Biochemist: The target is a nuclear transport factor 2 family protein from Burkholderia stagnalis, possibly just one domain: MVLSSDALYTRQIRAYLRELERGDVAAICALFAPDARIHSPFLGWMHPEAFFAKVDAASGQSRITPIDICASTTGARRATAYFVYDWGLKDGTAVTFECVDVFEFDEHGRIVKMIILYDTHPLRSTVGDKYA

The starting design is a 94-residue helical minibinder: SNEEELKRLEKEEKNLVAILAFLLEMAANQFGDEESARKLLELIENDDPKAEKLHEEIVKKYEAQDPELMKKLRHSFNKLKEVRKRKREVEAAQ

Here is the predicted structure of the unmutated complex.
Amino acid sequence: MVLSSDALYTRQIRAYLRELERGDVAAICALFAPDARIHSPFLGWMHPEAFFAKVDAASGQSRITPIDICASTTGARRATAYFVYDWGLKDGTAVTFECVDVFEFDEHGRIVKMIILYDTHPLRSTVGDKYA
Amino acid sequence: SNEEELKRLEKEEKNLVAILAFLLEMAANQFGDEESARKLLELIENDDPKAEKLHEEIVKKYEAQDPELMKKLRHSFNKLKEVRKRKREVEAAQ
Repeated sequence: MVLSSDALYTRQIRAYLRELERGDVAAICALFAPDARIHSPFLGWMHPEAFFAKVDAASGQSRITPIDICASTTGARRATAYFVYDWGLKDGTAVTFECVDVFEFDEHGRIVKMIILYDTHPLRSTVGDKYA
Repeated sequence: SNEEELKRLEKEEKNLVAILAFLLEMAANQFGDEESARKLLELIENDDPKAEKLHEEIVKKYEAQDPELMKKLRHSFNKLKEVRKRKREVEAAQ
């Protein structure tokens, strides 16, 4: 049976979240195309191997709680993951944030681009929209 | 041995620099002060003594807004200073 493109992309994202929680850098990077790029808002564009080596250097124990995986409605090879990241760091600190990752895929289901979106600003929920 | 201790300290240093990069990313996102966060990370990565003053300025400026994030930043920064001091001591003993 041949999976639909959306089913393939959502399967790849589930694998990504599972391996990210496990901290298995090689397994994570295997999901990416050779020339793939990751965009972090602060760190900019990085190769997957460099990005996840830095994540691994910082990480202790983590938990990923998936909220939803959404397919594109435009026909683009794109899908998103929305999840909670409970991130334990190697120095004993811990942080928690909600994350949305936007994934673009090649025709073989490998990730060619991942854009990381997140908001760690707790005051926005208490002070409202700055344009209100 | 000194060689084994130096390898351990170098790994711990690398881990702490990575932690600080991500904590500064969170601070930049949360407070909108990307320029200060990027400058501090650059100084940290280069082991520049000016990192101390800028770190203190950032913590002082934002501590009232998010004391927990600033506590984490201070903790990790202080551990990096300890690791770097210990590295210098081990290197001097070789």

What is the site like?

Structural biologist: On the target, it includes a loop carrying Ser40, Pro41 and Phe42, a helix bearing Ala57 and Ala58, and strands presenting Trp87, Leu89, Val95, Phe97 and Tyr118. The binder meets it with helices 1, 2 and 4. Structures and outcomes alike are computational: a prediction, not an assay, decides each verdict. We compare each variant with the reference, the best design so far.

Biochemist: Binder Asn15 touches target Ala57 and Lys90, Glu25 hydrogen-bonds to target Ser40 and Tyr118, and Ala28 rests on target Phe42. Does N15F+E25V+A28I lose predicted affinity?

Structural biologist: Yes, a great deal, and no reliable pose emerges. Removing the glutamate's hydrogen bonds is a plausible cause, but either enlarged side chain could also interfere.

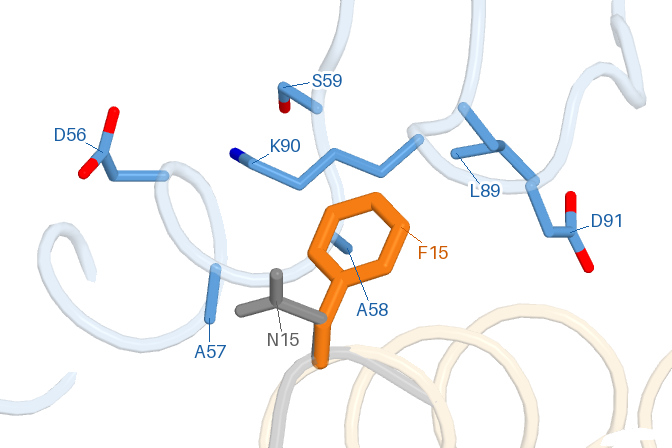
N15F laid onto the earlier pose near target Ala57 and Lys90, with the old side chain gray, the new one orange and target residues blue. The close-ups each come from a single predicted structure, whose polar contacts are dashed; the text goes by what most predictions agree on, which may be fewer bonds.

Biochemist: Besides those hydrogen bonds, binder Glu25 lies against target Phe42 and Tyr118. True or false: E25R alone would favor binding.

Structural biologist: False; it is predicted to disfavor binding strongly, again leaving the pose uncertain. A carboxylate accepts hydrogen bonds from serine and tyrosine hydroxyls, and the longer, positive arginine, a donor, probably cannot substitute.

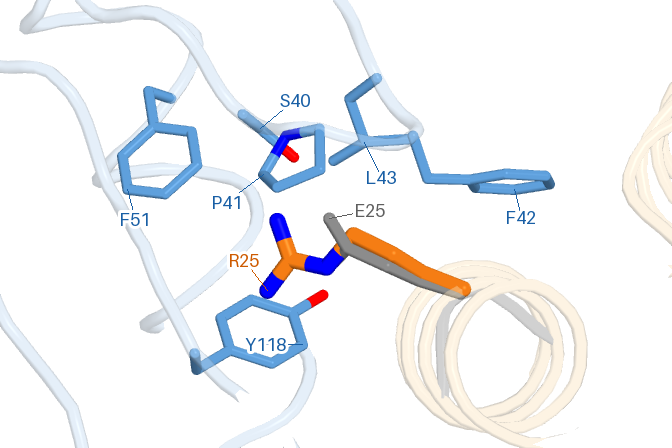
E25R laid onto the earlier pose beside target Ser40, Phe42 and Tyr118.

Biochemist: Binder Asn15 meets target Ala57 and Lys90, while Leu16 grazes target Asp91. Assess whether N15G+L16F is likely to gain or lose affinity.

Structural biologist: Likely to lose it. Gly15 only brushes target Ala57 and Ala58, Phe16 finds no lasting partner, and binder Ile19 leaves target Lys90 and Asp91. Glycine may cost both packing and helix stability, though the edits cannot be separated.

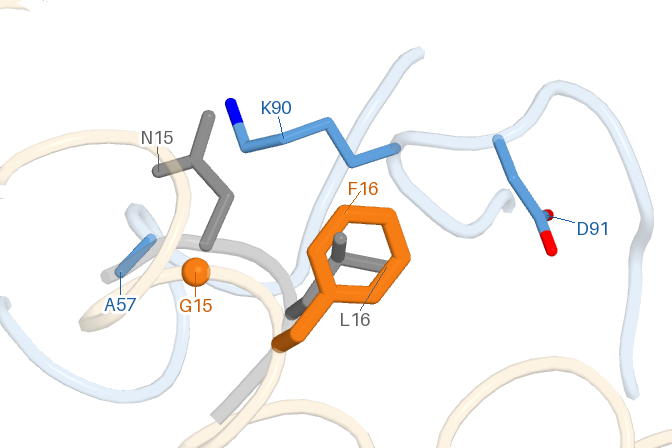
N15G+L16F near target Ala57, Lys90 and Asp91.

Biochemist: Binder Ile19 sits against target Ala58, Leu89, Lys90 and Asp91. If we make I19V, do we lose affinity?

Structural biologist: Yes, predicted affinity falls. Valine keeps the other contacts but misses target Lys90, so it apparently gives up some packing and offers nothing in return.

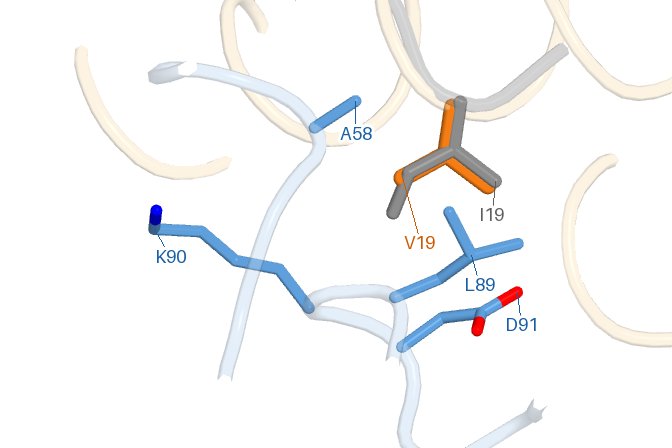
I19V among target Ala58, Leu89, Lys90 and Asp91.

Biochemist: Take that same Ile19 with binder Met26, which touches target Trp87 and Val95. Does I19T+M26F lose affinity?

Structural biologist: No, it gains predicted affinity and becomes the reference. Thr19 touches target Ala58 and Leu89 and hydrogen-bonds to the Ala58 backbone, which valine cannot do. Phe26 lies against target Val95, Phe97 and Thr120, a largely nonpolar patch suited to a ring. Binder Leu23 also reaches target Trp87, while helix 4 loses hydrogen bonds to target Asp91 and Ala94. Either edit, or both, could explain the gain.

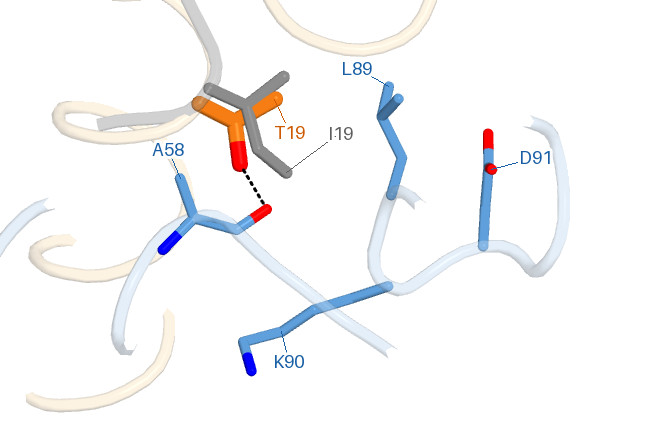
I19T beside target Ala58, Leu89, Lys90 and Asp91.

Biochemist: Binder Ala18 now nestles against target Lys54, Ala57 and Ala58, and Gln30 skims target Thr120 and His121. True or false: A18I+Q30R would favor binding.

Structural biologist: False; modelled binding is much weaker. Arg30 hydrogen-bonds to the backbone of target Thr96, but Ile18 keeps only target Lys54, and binder Thr19 loses its hydrogen bond. The branched isoleucine may push the helices apart, although Arg30 could contribute.

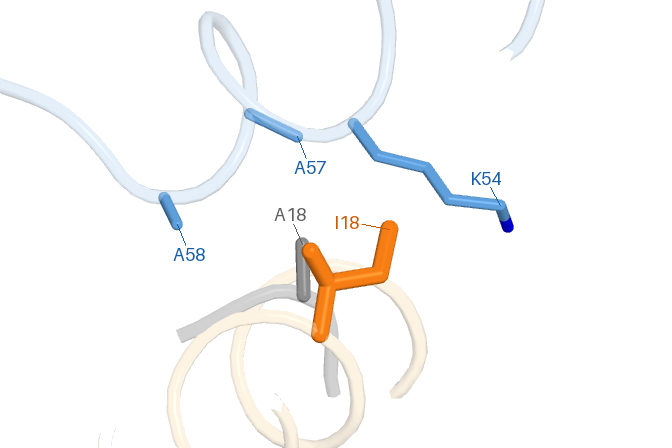
A18I facing target Lys54, Ala57 and Ala58.

Biochemist: Binder Ala27 has no stable contact with the target. Assess whether A27I is likely to gain or lose affinity.

Structural biologist: Likely to gain, and it becomes the reference. Ile27 makes no steady contact either, and binder Ala18 loses target Lys54, so the contacts do not explain the result.

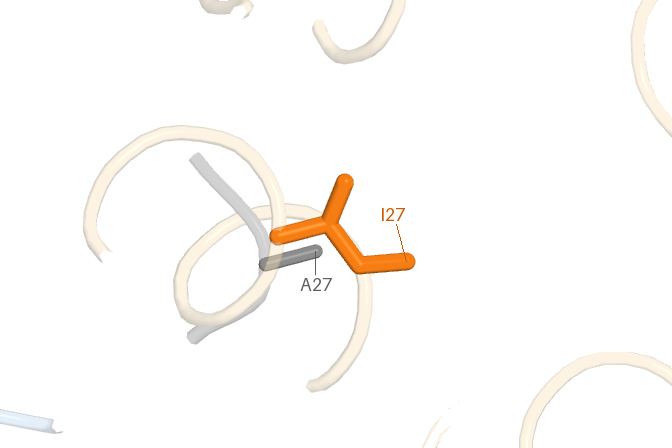
A27I, with no target residue close enough to draw.

Biochemist: Binder Arg38, on helix 2, leans on target Phe42 and hydrogen-bonds to its backbone. If we make R38I, do we lose affinity?

Structural biologist: Yes, predicted affinity falls sharply. Isoleucine still touches target Phe42, but its side chain cannot donate a hydrogen bond. Nonpolar contact alone seems insufficient here.

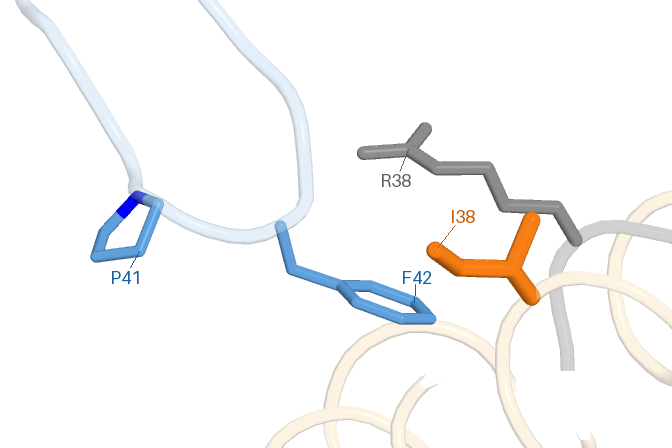
R38I next to target Pro41 and Phe42.

Biochemist: Neither Glu10 nor Lys39 of the binder consistently touches the target. Does E10K+K39E lose affinity?

Structural biologist: No, predicted affinity is preserved, and the reference stays. Both new residues remain off the interface, which probably explains the tolerance, although binder Glu25 and Phe26 shed some contacts.

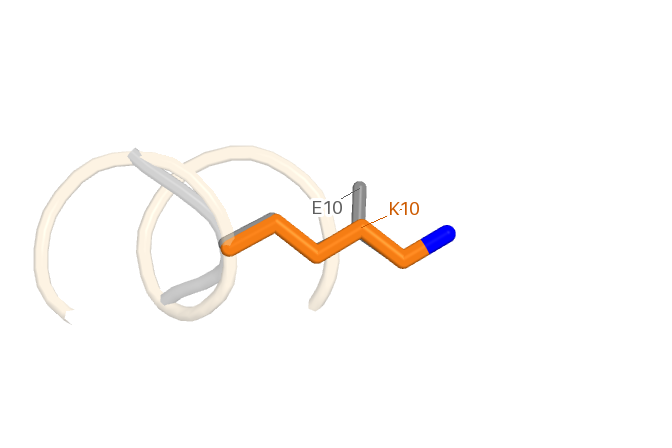
E10K, with no target residue near enough to show.

Biochemist: Binder Leu23 rests on target Trp87 and Leu89. True or false: L23Q would favor binding.

Structural biologist: False; it is expected to weaken binding greatly. Gln23 hydrogen-bonds to target Asp91 instead, the pose shifts, and binder Thr19 comes away from target Ala58. A polar amide presumably suits that hydrophobic patch poorly, and the new bond does not compensate.

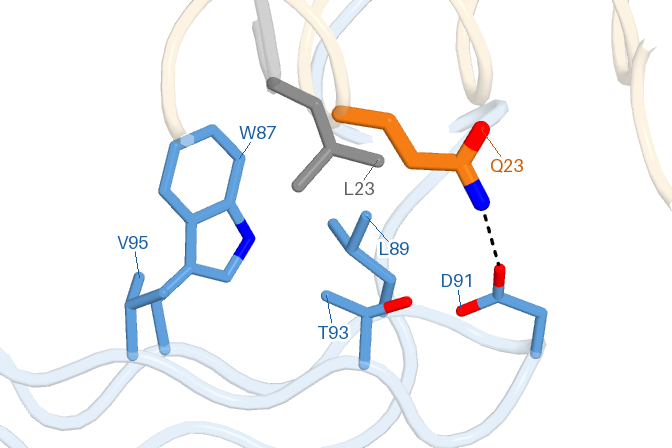
L23Q near target Trp87, Leu89 and Asp91.

Biochemist: Binder Asn29 touches target Tyr118 and hydrogen-bonds to target Thr120. Assess whether N29F is likely to gain or lose affinity.

Structural biologist: Likely neither; affinity probably holds, so the reference stands. The ring meets target Pro41 and Tyr118, while the hydrogen bond goes and binder Phe26 loses target Tyr118. Gains and losses may cancel.

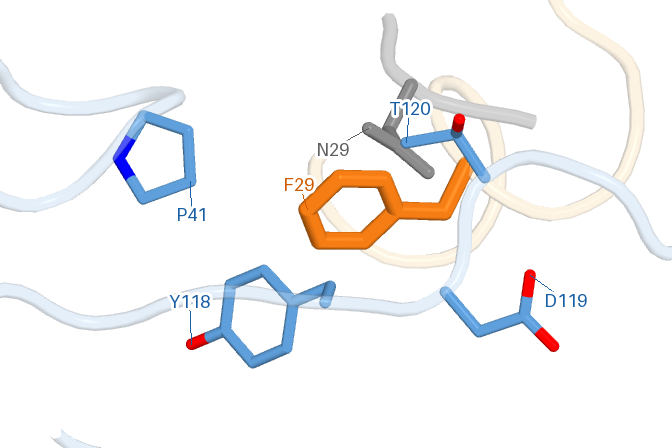
N29F beside target Pro41, Tyr118 and Thr120.

Biochemist: Start again from that Asn29, along with binder Ser76 and Lys81, which have no steady target partners. If we make N29V+S76A+K81E, do we lose affinity?

Structural biologist: No, we gain it in the prediction, and this is the new reference. Val29 contacts target Pro41 and Tyr118. Binder Glu25 adds a hydrogen bond to the backbone of target Leu43, while binder Leu24 leaves target Phe42. Compact valine may fit better than phenylalanine, but Ala76 and Glu81, though still off the interface, could help indirectly.

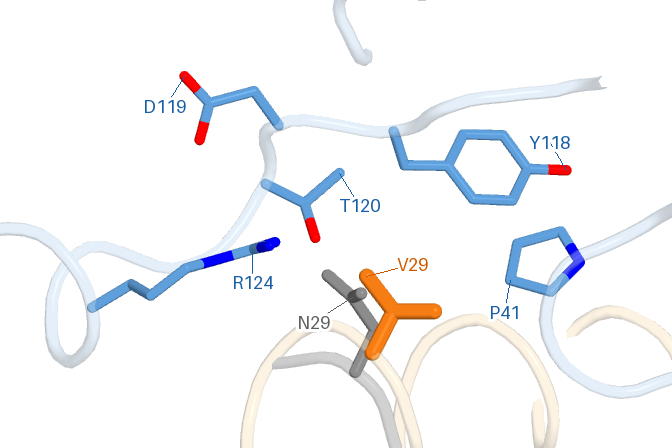
N29V near target Pro41, Tyr118 and Thr120.

Biochemist: Binder Lys72, on helix 4, lies along target Leu89, Ala94 and Val95. Does K72L lose affinity?

Structural biologist: No, computed affinity is about the same, and we keep the reference. Leu72 touches target Thr93 instead, and binder His75 loses target Asp91. These particular contacts seem dispensable.

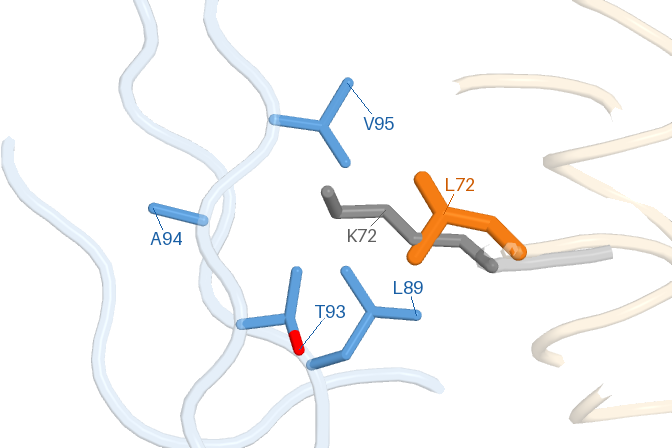
K72L alongside target Leu89, Thr93, Ala94 and Val95.

Biochemist: Binder Ala18 sits against target Ala57 and Ala58. True or false: A18L alone would favor binding.

Structural biologist: False; predicted binding is far poorer, with no dependable pose. This isolates position 18 and agrees with the isoleucine variant: the helices probably approach too closely for a large side chain.

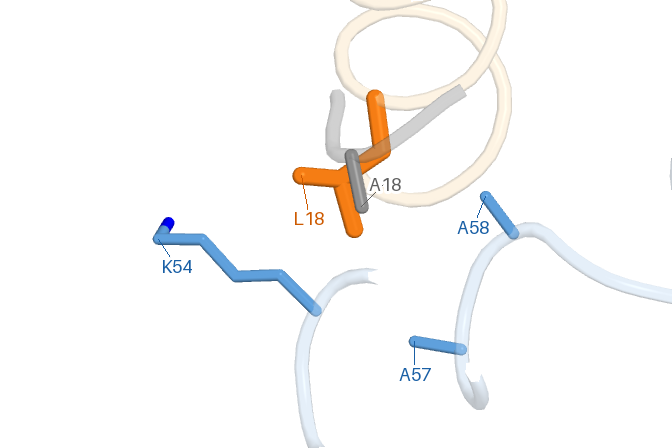
A18L facing target Lys54, Ala57 and Ala58.

Biochemist: Binder Asn15 touches target Ala57 and Lys90, Phe26 covers target Val95, Phe97 and Thr120, and Val29 meets target Pro41 and Tyr118. Assess whether N15E+F26M+V29K is likely to gain or lose affinity.

Structural biologist: Likely to lose. Glu15 keeps the same partners, but Met26 misses target Thr120. Lys29 gives up target Pro41 and hydrogen-bonds to the backbones of target Glu98 and His121. Binder Glu25 loses its bonds to the backbones of target Phe42 and Leu43. Reduced packing and a disturbed glutamate may outweigh the new bonds, but no single edit can be blamed.

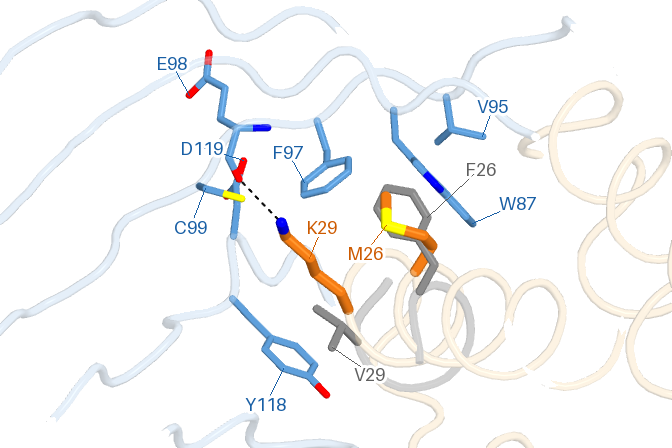
V29K and F26M near target Val95, Phe97, Glu98 and Tyr118.

Biochemist: Binder Ala18 adjoins target Ala57 and Ala58, Gln30 grazes target Thr120 and His121, and loop residue Gly32 has no regular partner. If we make A18R+Q30L+G32M, do we lose affinity?

Structural biologist: Yes, predicted affinity falls steeply, and the pose cannot be trusted. Crowding at position 18 would fit the earlier variants, though losing a flexible loop glycine or changing Gln30 may also matter.

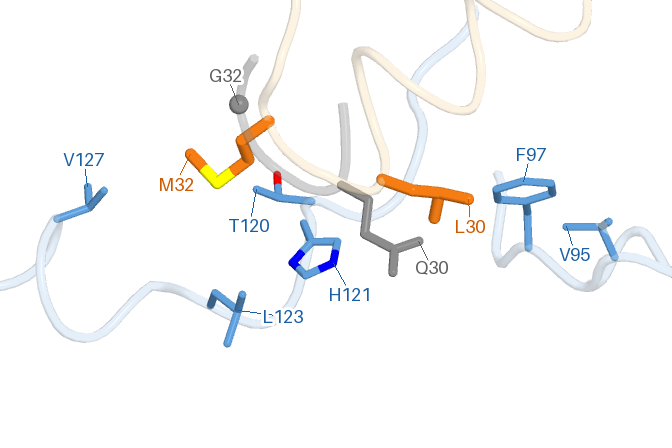
Q30L and G32M near target Phe97, Thr120 and His121.

Biochemist: Which design comes out best overall?

Structural biologist: The one carrying I19T+M26F+A27I+N29V+S76A+K81E. It has a confidently modelled interface and is predicted to bind far better than the start.

Its sequence is: SNEEELKRLEKEEKNLVATLAFLLEFIAVQFGDEESARKLLELIENDDPKAEKLHEEIVKKYEAQDPELMKKLRHAFNKLEEVRKRKREVEAAQ

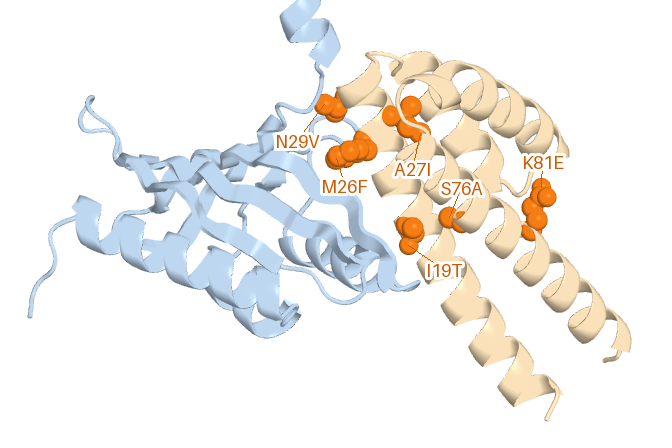
The whole final complex, with the target pale blue, the binder pale orange and side chains that differ from the start as orange spheres.

Biochemist: So what does this target want from a binder?

Structural biologist: The predictions favor a closely fitted helix 1 with hydrogen bonds around a nonpolar center. Single edits support a small Ala18 against target Ala57 and Ala58, a hydrophobic Leu23 on target Trp87, Glu25 bonding to target Ser40 and Tyr118, and helix 2's Arg38 bonding to the backbone of target Phe42. They also favor Ile27, for reasons the contacts leave open.

Supported only in combination are Thr19 bonding to the backbone of target Ala58, aromatic Phe26 over target Val95 and Phe97, and compact Val29 against target Pro41 and Tyr118. Binder Phe22 lies among target Leu43, Phe51, Val55 and Trp87, and binder Ala28, Glu34, Ala37 and Leu41 surround target Phe42, but none is varied alone.

Binder positions 10, 39 and 72 appear tolerant. The predictions argue against bulk at 18, valine at 19, a polar amide at 23, charge reversal at 25, and a purely nonpolar replacement for Arg38.